# A nanobody against a bacterial tRNA-binding domain

How do you hold on to a surface that is partly greasy and partly charged? Our target, a bacterial tRNA-binding domain-containing protein, presents isoleucine and leucine side chains among acidic residues, a lysine and exposed loop backbone. A binder has to cover the hydrocarbon without leaving nearby polar groups stranded.

We have no binding measurements, and every structure and effect described here comes from a computational prediction.

The target: MATITNFKKFDMRVGTIIKVEDFITARNPSYIVYVDFGGDLQMKKSTVQATNYSKEALIGKQIVAVTNLPAKKMNDCISEVFILGVRAKEGGLSLLVPDDNAENGERIF

The starting nanobody: QVQLVETGGGLVQPGGSLRLSCTASGFTGGVRLMTWYRQAPGKQRELVAVISTKKGKTNYTDSVRGRFTISRDNTKNMVYLQMNSLKPEDTAVYYCNVDDSDSWGQGTQVTVSS

Predicted complex (target, then binder):
């Protein structure tokens, strides 16, 4: 049984995608995305199976990610954050996003 | 084809100010993100400031926060970088980019020297 204390251990934040690259070495079609979570402008890297979106549709999009997991090496990329999504009805990924205007770096509670 | 033209660089004394401008043209859709980068001799190009166009969110590297201000003219497809309290460490060629395009302008040289 999960507790509210367990939930609070995850640091989930709103960020904006500011760069998208093809992840050529991935086993499944994927992007490498770079996300601004506020604070020092150091783009946080993540891999995501969201190729059902065009790169243009991802640039400038706000998303939600877990920011306090250990970095994970994914072939030739280090994934620093875990972007949240669900399976899309039409196939591919549907990204979790804030419903309305949110500041980058706002924590999920 | 995207074309980017940076202007406004120059030679200034430490503590001085400059205002950089970037004109972007050749887009086939709406611009979602504008960025400023800089590249000092012998160093990699580094991200300096970002502004999203839809919601106007801005961010900066810590080395320029409080001194530089990125802004956009919604009516003219232009982005600006107001640079105040300039330091010798800010010396670089400054480049703008839109939507992380592969196109780059010539950049504009900023030199801060006494």
């Amino acid at each position: 049984m999960a507790t509210i204390t367990n939930f609070k251990k995850f640091d989930m934040r709103v960020g904006t995608i500011i760069k998208v690259e093809d992840f050529i070495t991935a086993r499944n079609p994927s992007y490498i995305v770079y996300v601004d979570f506020g604070g020092d402008l150091q783009m946080k890297k993540s891999t995501v199976q969201a190729t059902n979106y065009s790169k243009e549709a991802l640039i400038g999009k706000q998303i939600v990610a877990v920011t306090n997991l250990p970095a994970k090496k994914m072939n030739d990329c280090i994934s620093e954050v875990f972007i949240l999504g669900v399976r899309a009805k039409e196939g591919g990924l549907s990204l979790l996003v804030p419903d309305d205007n949110a500041e980058n770096g706002e924590r999920i509670f | 084809q995207v074309q980017l033209v940076e202007t406004g660089g120059g030679l200034v004394q430490p503590g001085g100010s400059l205002r950089l401008s970037c004109t972007a043209s050749g887009f086939t859709g709406g611009v979602r993100l504008m960025t400023w980068y800089r590249q000092a001799p012998g160093k990699q190009r580094e991200l300096v400031a970002v502004i999203s166009t839809k919601k106007g969110k801005t961010n900066y590297t810590d080395s320029v926060r409080g001194r530089f201000t990125i802004s956009r003219d919604n009516t003219k497809n232009m982005v600006y970088l107001q640079m105040n309290s300039l330091k010798p460490e800010d010396t670089a060629v400054y480049y703008c980019n839109v939507d992380d395009s592969d196109s780059w302008g010539q950049g504009t040289q900023v030199t801060v020297s006494s």

Residues are numbered sequentially along each chain, without an antibody numbering scheme. At the outset, the nanobody's CDR1 and CDR3 loops gather around the target's Ile18, Lys19 and Ile59. CDR2 and the neighbouring framework meet the target from Asp36 to Met43, and CDR2 also reaches Asn101 and Glu103. Substitutions are always in the nanobody, and each variant is compared with the baseline, the best design so far.

## 1. V50I + N59D + D100Q

This variant is predicted to bind far more weakly, and has no reliable pose. In the baseline, CDR2's Val50 rests on target Leu41, its Asn59 hydrogen-bonds to target Asp36 and the Gly39 backbone, and CDR3's Asp100 forms a salt bridge with target Lys19. The substitutions add bulk, set acid against acid and remove that charge pair. Any of these could contribute.

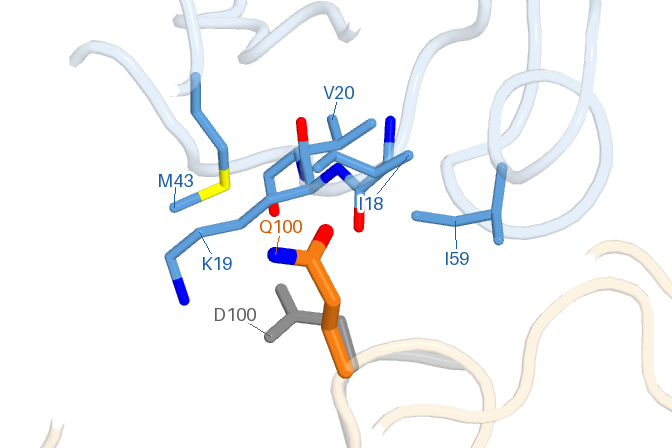
D100Q, overlaid on the baseline pose near target Ile18, Lys19 and Val20, with the old side chain gray, the new one orange and target residues blue. Each close-up shows one of several predicted models, with close polar atoms joined by dashes; the text goes by what most predictions agree on, which may be fewer bonds.

## 2. L33F + K57Y

The predicted effect is strongly negative. CDR1's Leu33 normally lies against target Ile18 and Ile59, while CDR2's Lys57 pairs with target Glu103. Phenylalanine may crowd the isoleucines, and tyrosine cannot replace the positive charge, but the pose is too uncertain to tell.

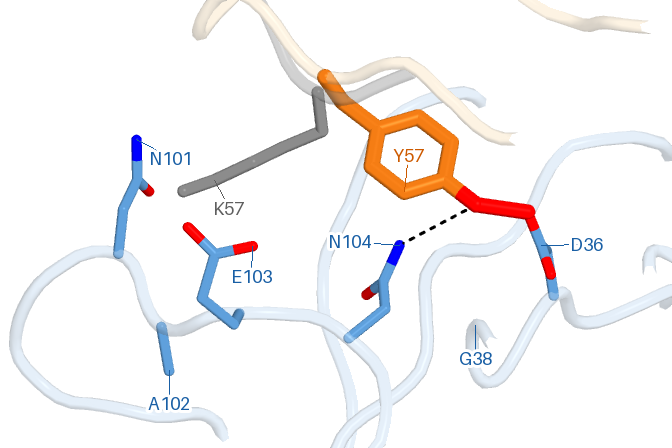
K57Y near target Asn101, Ala102 and Glu103.

## 3. D99S + D100V

This pair ranks much lower, with no dependable placement on the target. Both are CDR3 positions: Asp99 touches target Ile59, and Asp100 pairs with Lys19. Serine shortens the first side chain and valine strips the second of polarity, so we cannot separate their effects.

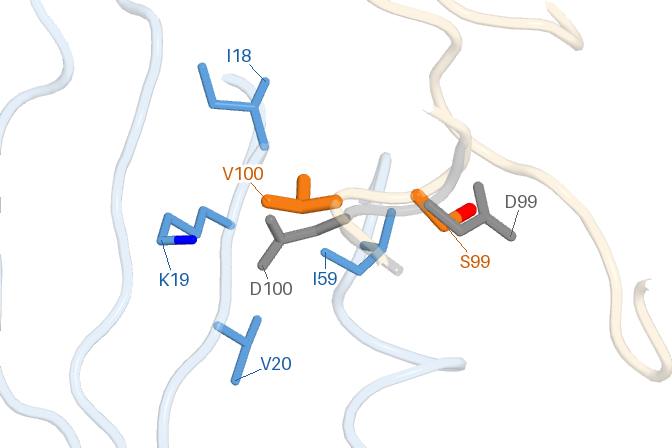
D99S + D100V, overlaid on the baseline pose near target Lys19 and Ile59.

## 4. N59S

On its own, N59S is predicted to weaken binding greatly, and the pose becomes uncertain. The nanobody's Asn59 amide links target Asp36 with the Gly39 backbone while lying against Leu41. Serine is polar too, but probably too short to span those partners.

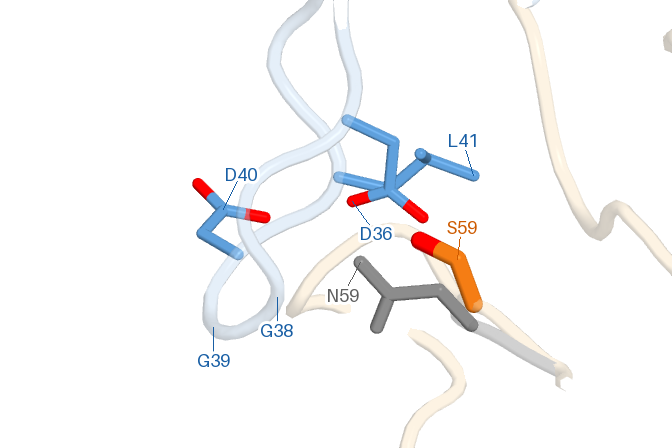
N59S, overlaid on the baseline pose near target Asp36, Gly39 and Leu41.

## 5. D99N

D99N comes out ahead in the prediction and becomes the baseline. Asp99 lay against target Ile59, whereas asparagine only grazes it, so extra contact is not the explanation. A plausible reading is that a neutral amide is easier than a charged carboxylate to keep beside hydrocarbon.

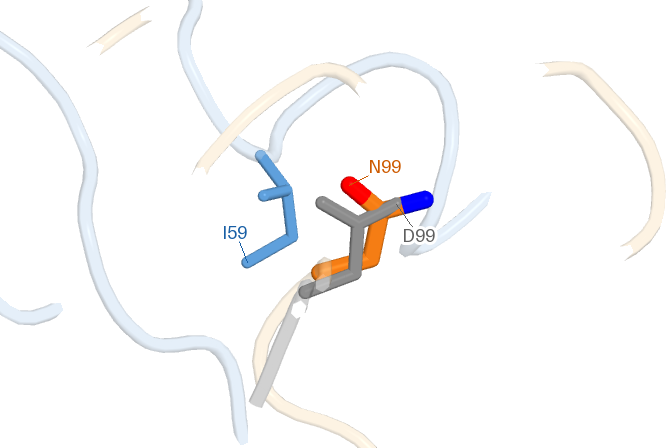
D99N beside target Ile59.

## 6. R32G + L33I + D100F

These substitutions fall far behind in the prediction, yielding no trustworthy pose. Glycine removes CDR1's Arg32 side chain, which lay along target Glu56 and Ile59 and hydrogen-bonded to the Glu56 backbone. Isoleucine reshapes the contact with target Ile18 and Ile59. Phenylalanine can reproduce neither Asp100's salt bridge nor the hydrogen bond it now makes to the target's Val20 backbone. The blame cannot be apportioned.

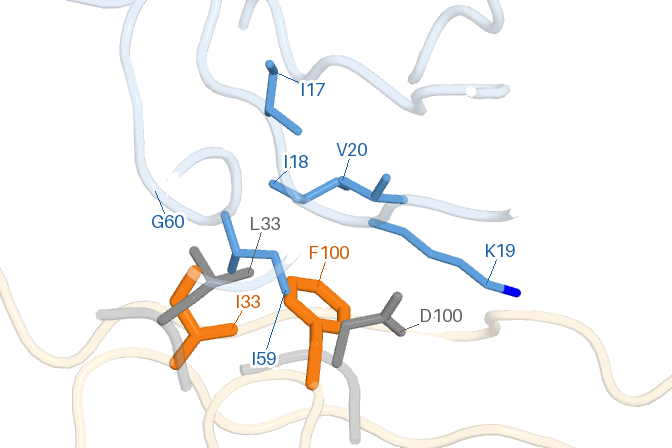
L33I + D100F near target Ile18, Lys19 and Ile59.

## 7. R32K + S52I

This variant is predicted to bind more tightly, and we carry both substitutions forward. Lys32 keeps the hydrogen bond to the target's Glu56 backbone and the contact with Ile59. In CDR2, Ser52 had no lasting partner, but isoleucine reaches target Thr16. Framework Thr61 also settles against target Leu41. The added packing may explain the gain, though neither substitution is tested alone.

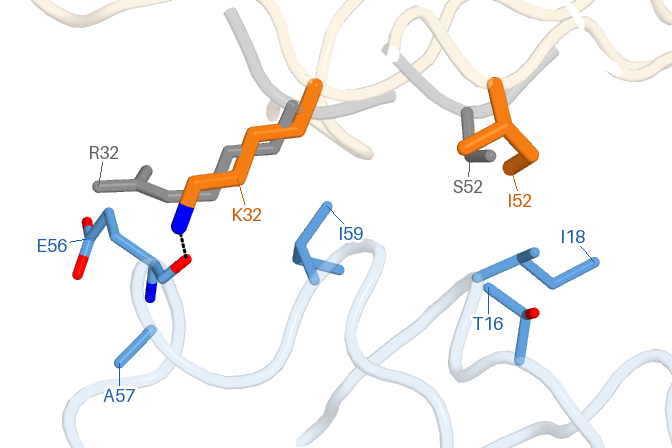
R32K + S52I with target Thr16, Glu56 and Ile59.

## 8. K55N + G56N

The prediction is essentially unchanged, so the baseline stands. In CDR2, Lys55 only brushed target Asn101 and Gly56 had no steady partner. Neither asparagine finds one. Lys57 loses a hydrogen bond to the target's Ala102 backbone, apparently at little cost.

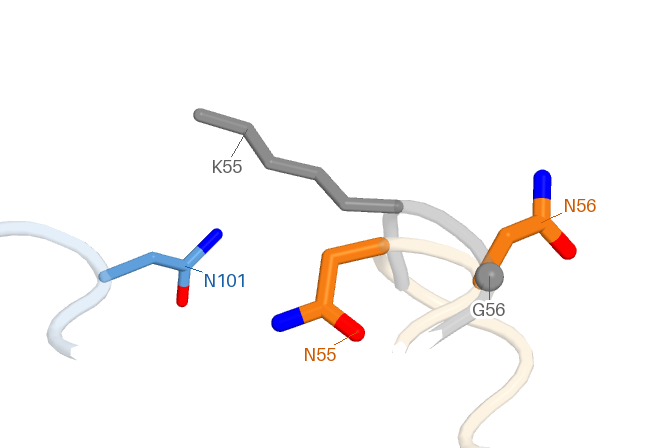
K55N + G56N near target Asn101.

## 9. G30E + L33V + G56N

The predicted effect is positive, and this becomes the baseline. The smaller Val33 still covers target Ile18 and Ile59, while the nanobody's Glu30 and Asn56, like the glycines before them, make no sustained contact. Target Ile59 gains packing from Asn99 and loses it from Asp100. Perhaps valine lets the loops settle differently, but the contacts offer no clear explanation.

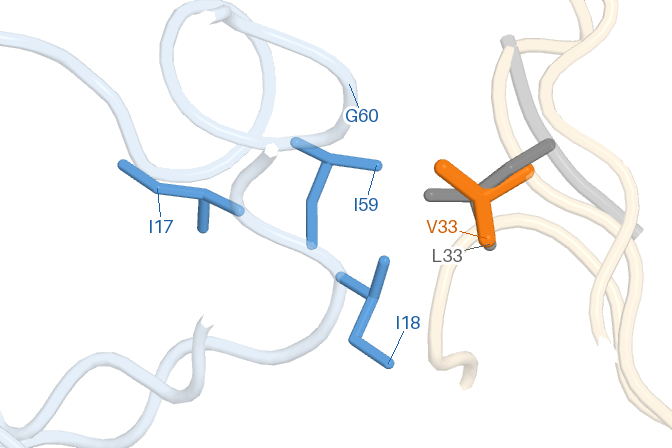
L33V beside target Ile18 and Ile59.

## 10. V50T + N59D

This combination ranks far lower, although it retains a pose we can read. Thr50 gives up valine's contact with target Leu41 and only skims Ile18 and Asp36. The nanobody's Asp59 loses asparagine's hydrogen bonds and brings its negative charge close to target Asp36. Framework Thr61 leaves Leu41, and the backbone of Asp62 loses its hydrogen bond to target Asp40. Repulsion and poorer packing together may loosen this whole patch.

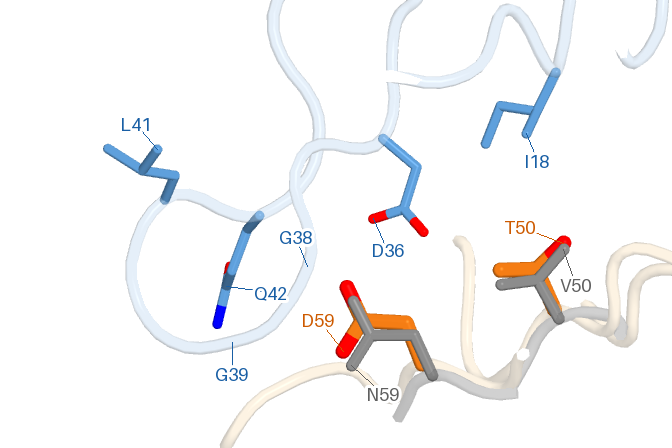
V50T + N59D with target Ile18, Asp36, Gly39 and Leu41.

## 11. I52L + K55R + D100S

Together these are predicted to strengthen binding, and all three join the baseline. Leu52 keeps the contact with target Thr16, and Arg55 hydrogen-bonds to Asn101, which lysine scarcely reached. Ser100 surrenders the Lys19 salt bridge and the Val20 hydrogen bond, but still lies against Lys19 and now bonds to the target's Ile18 backbone. Lys57 loses its Ala102 hydrogen bond. No single substitution earns the credit, but the Lys19 charge pair is evidently dispensable here.

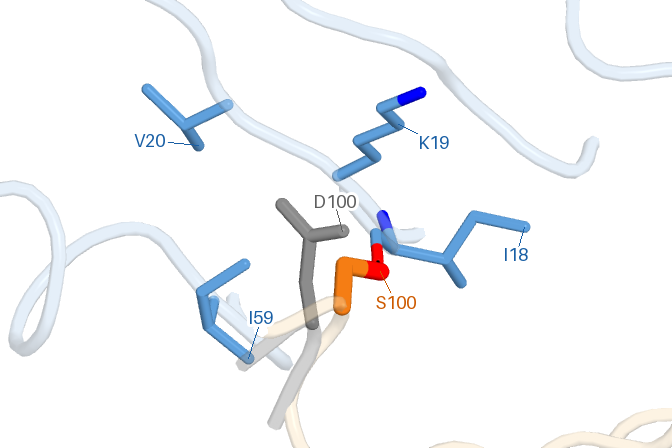
D100S beside target Ile18, Lys19 and Val20.

## 12. V33Y + V50F + S100D

The predicted effect is large and negative, with no credible pose. Aromatic rings replace the valines that meet target Ile18, Ile59 and Leu41, and aspartate displaces the serine bonded to the Ile18 backbone. Since earlier baselines accommodated Asp100, crowding by the rings is the likelier cause.

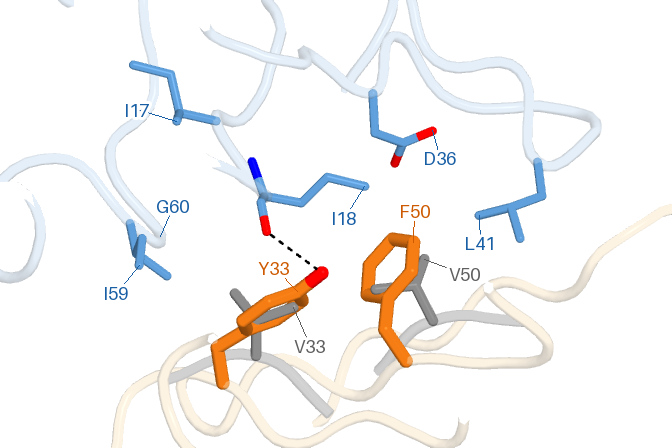
V33Y + V50F near target Ile18, Leu41 and Ile59.

## 13. V50L + K57N + N59L

This variant is predicted to bind much more weakly, and its placement is unresolved. Leu50 enlarges the side chain facing target Leu41, and Asn57 cannot form the salt bridge to Glu103. The nanobody's Leu59 resembles asparagine in size but offers no side-chain hydrogen bonds to target Asp36 or Gly39. Each is a plausible liability.

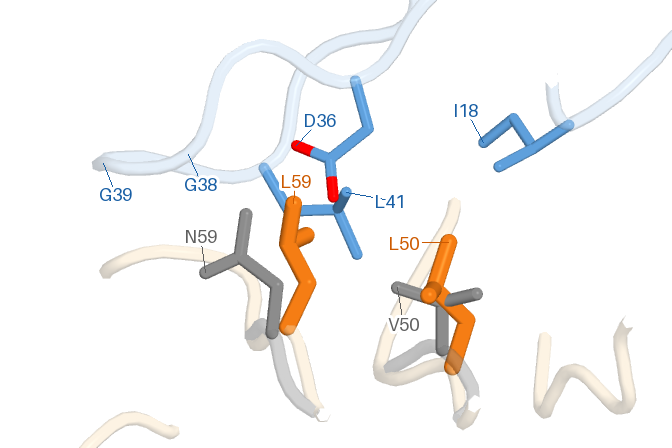
V50L + N59L, overlaid on the baseline pose near target Asp36, Gly39 and Leu41.

## 14. K32M + V33Y + R55T

Here the design comes out far behind in the prediction and lacks a convincing pose. Methionine has no amine to offer the target's Glu56 backbone, and threonine is probably too short to reach Asn101. Tyrosine again puts a ring where valine met target Ile18 and Ile59, which is consistent with crowding but does not establish it.

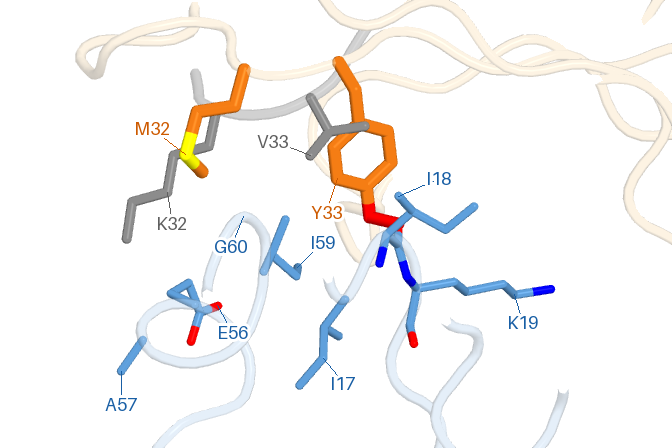
K32M + V33Y near target Ile18, Glu56 and Ile59.

## 15. N99W

N99W alone ranks much lower. Tryptophan abandons asparagine's contact with target Ile59 and lies against Glu56, while neighbouring Ser100 loses its hydrogen bond to the Ile18 backbone. The ring seems too large for this spot and may push CDR3 out of position.

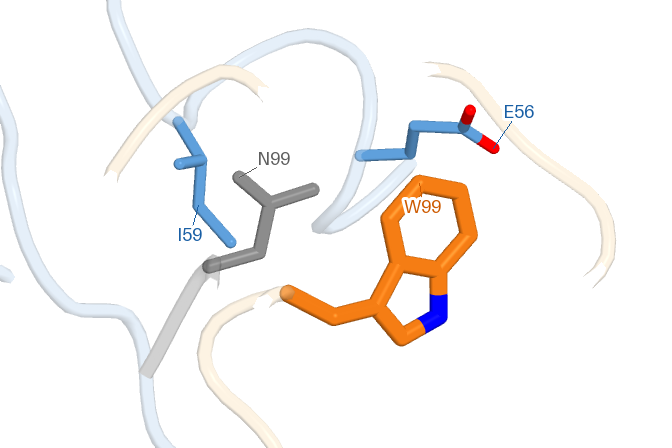
N99W with target Glu56 and Ile59.

## 16. K32R + R55G + S100L

These substitutions are predicted to weaken binding sharply, leaving the pose in doubt. Arg32 reached the target's Glu56 backbone in earlier baselines, so suspicion falls more on the others. Glycine removes the side chain bonded to target Asn101, and leucine puts hydrocarbon where serine bonded to the Ile18 backbone.

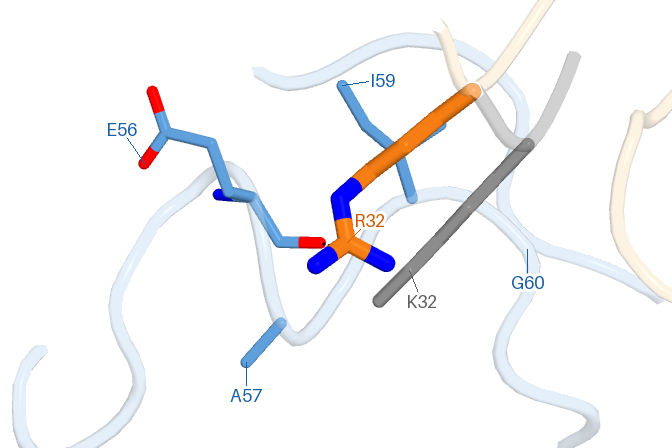
K32R near target Glu56 and Ile59.

## 17. N59W

The predicted effect of N59W is strongly negative, and no reliable pose emerges. The nanobody's asparagine fitted against target Asp36, Gly38 and Leu41, hydrogen-bonding to Asp36 and the Gly39 backbone. Tryptophan probably cannot fit that space or reproduce those bonds. With the serine result, this suggests that both size and hydrogen-bond geometry matter.

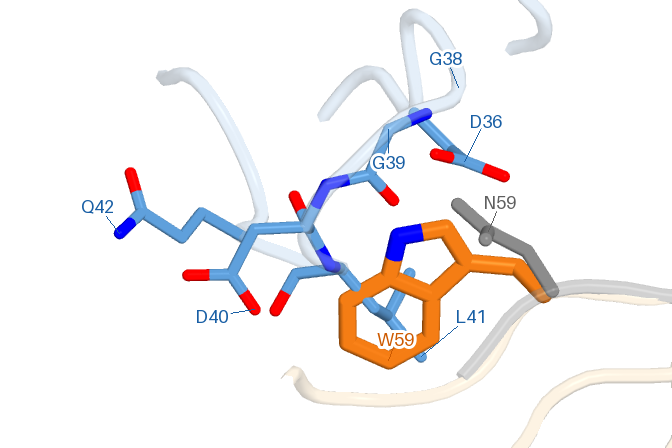
N59W, overlaid on the baseline pose near target Asp36, Gly38, Gly39 and Leu41.

## What this target wants

The best design is variant 11, carrying G30E + R32K + L33V + S52L + K55R + G56N + D99N + D100S. It ranks far higher than the start, and its interface is predicted with confidence.

Its sequence: QVQLVETGGGLVQPGGSLRLSCTASGFTGEVKVMTWYRQAPGKQRELVAVILTKRNKTNYTDSVRGRFTISRDNTKNMVYLQMNSLKPEDTAVYYCNVNSSDSWGQGTQVTVSS

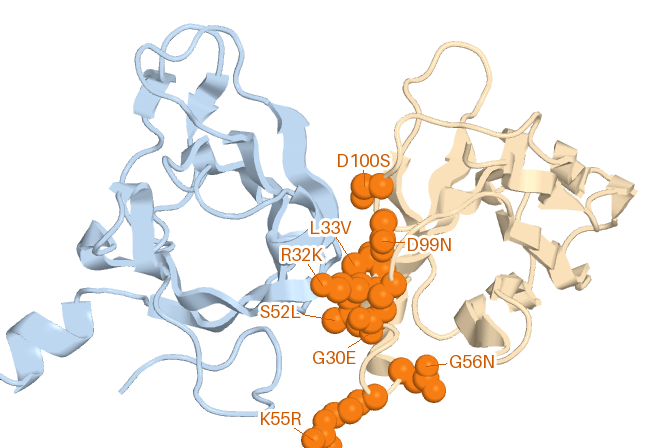
The final complex, with the target pale blue, the nanobody pale orange and side chains that differ from the start as orange spheres.

The predictions favor asparagine at nanobody position 59, linking target Asp36 and the Gly39 backbone. Every variant replacing it ranks far lower. Nearby, framework Leu47, Tyr60, Thr61, Asp62 and Arg65 hold the target from Gly39 to Met43, though none of them is varied.

For the hydrophobic contacts, the predictions favor modest aliphatic side chains: Val33 on target Ile18 and Ile59, Val50 on Leu41, and leucine or isoleucine at position 52 on Thr16. Around these, they favor long basic residues, with Lys32 reaching the target's Glu56 backbone, Arg55 its Asn101 and Lys57 its Glu103. In CDR3 they favor small, neutral, polar residues: Asn99 beside target Ile59 and Ser100 at the Ile18 backbone.

They disfavor tryptophan at nanobody positions 59 and 99. With less certainty, because these come only in combinations, they also warn against aromatic rings at 33 and 50, an acid facing target Asp36, and hydrophobic side chains at 100.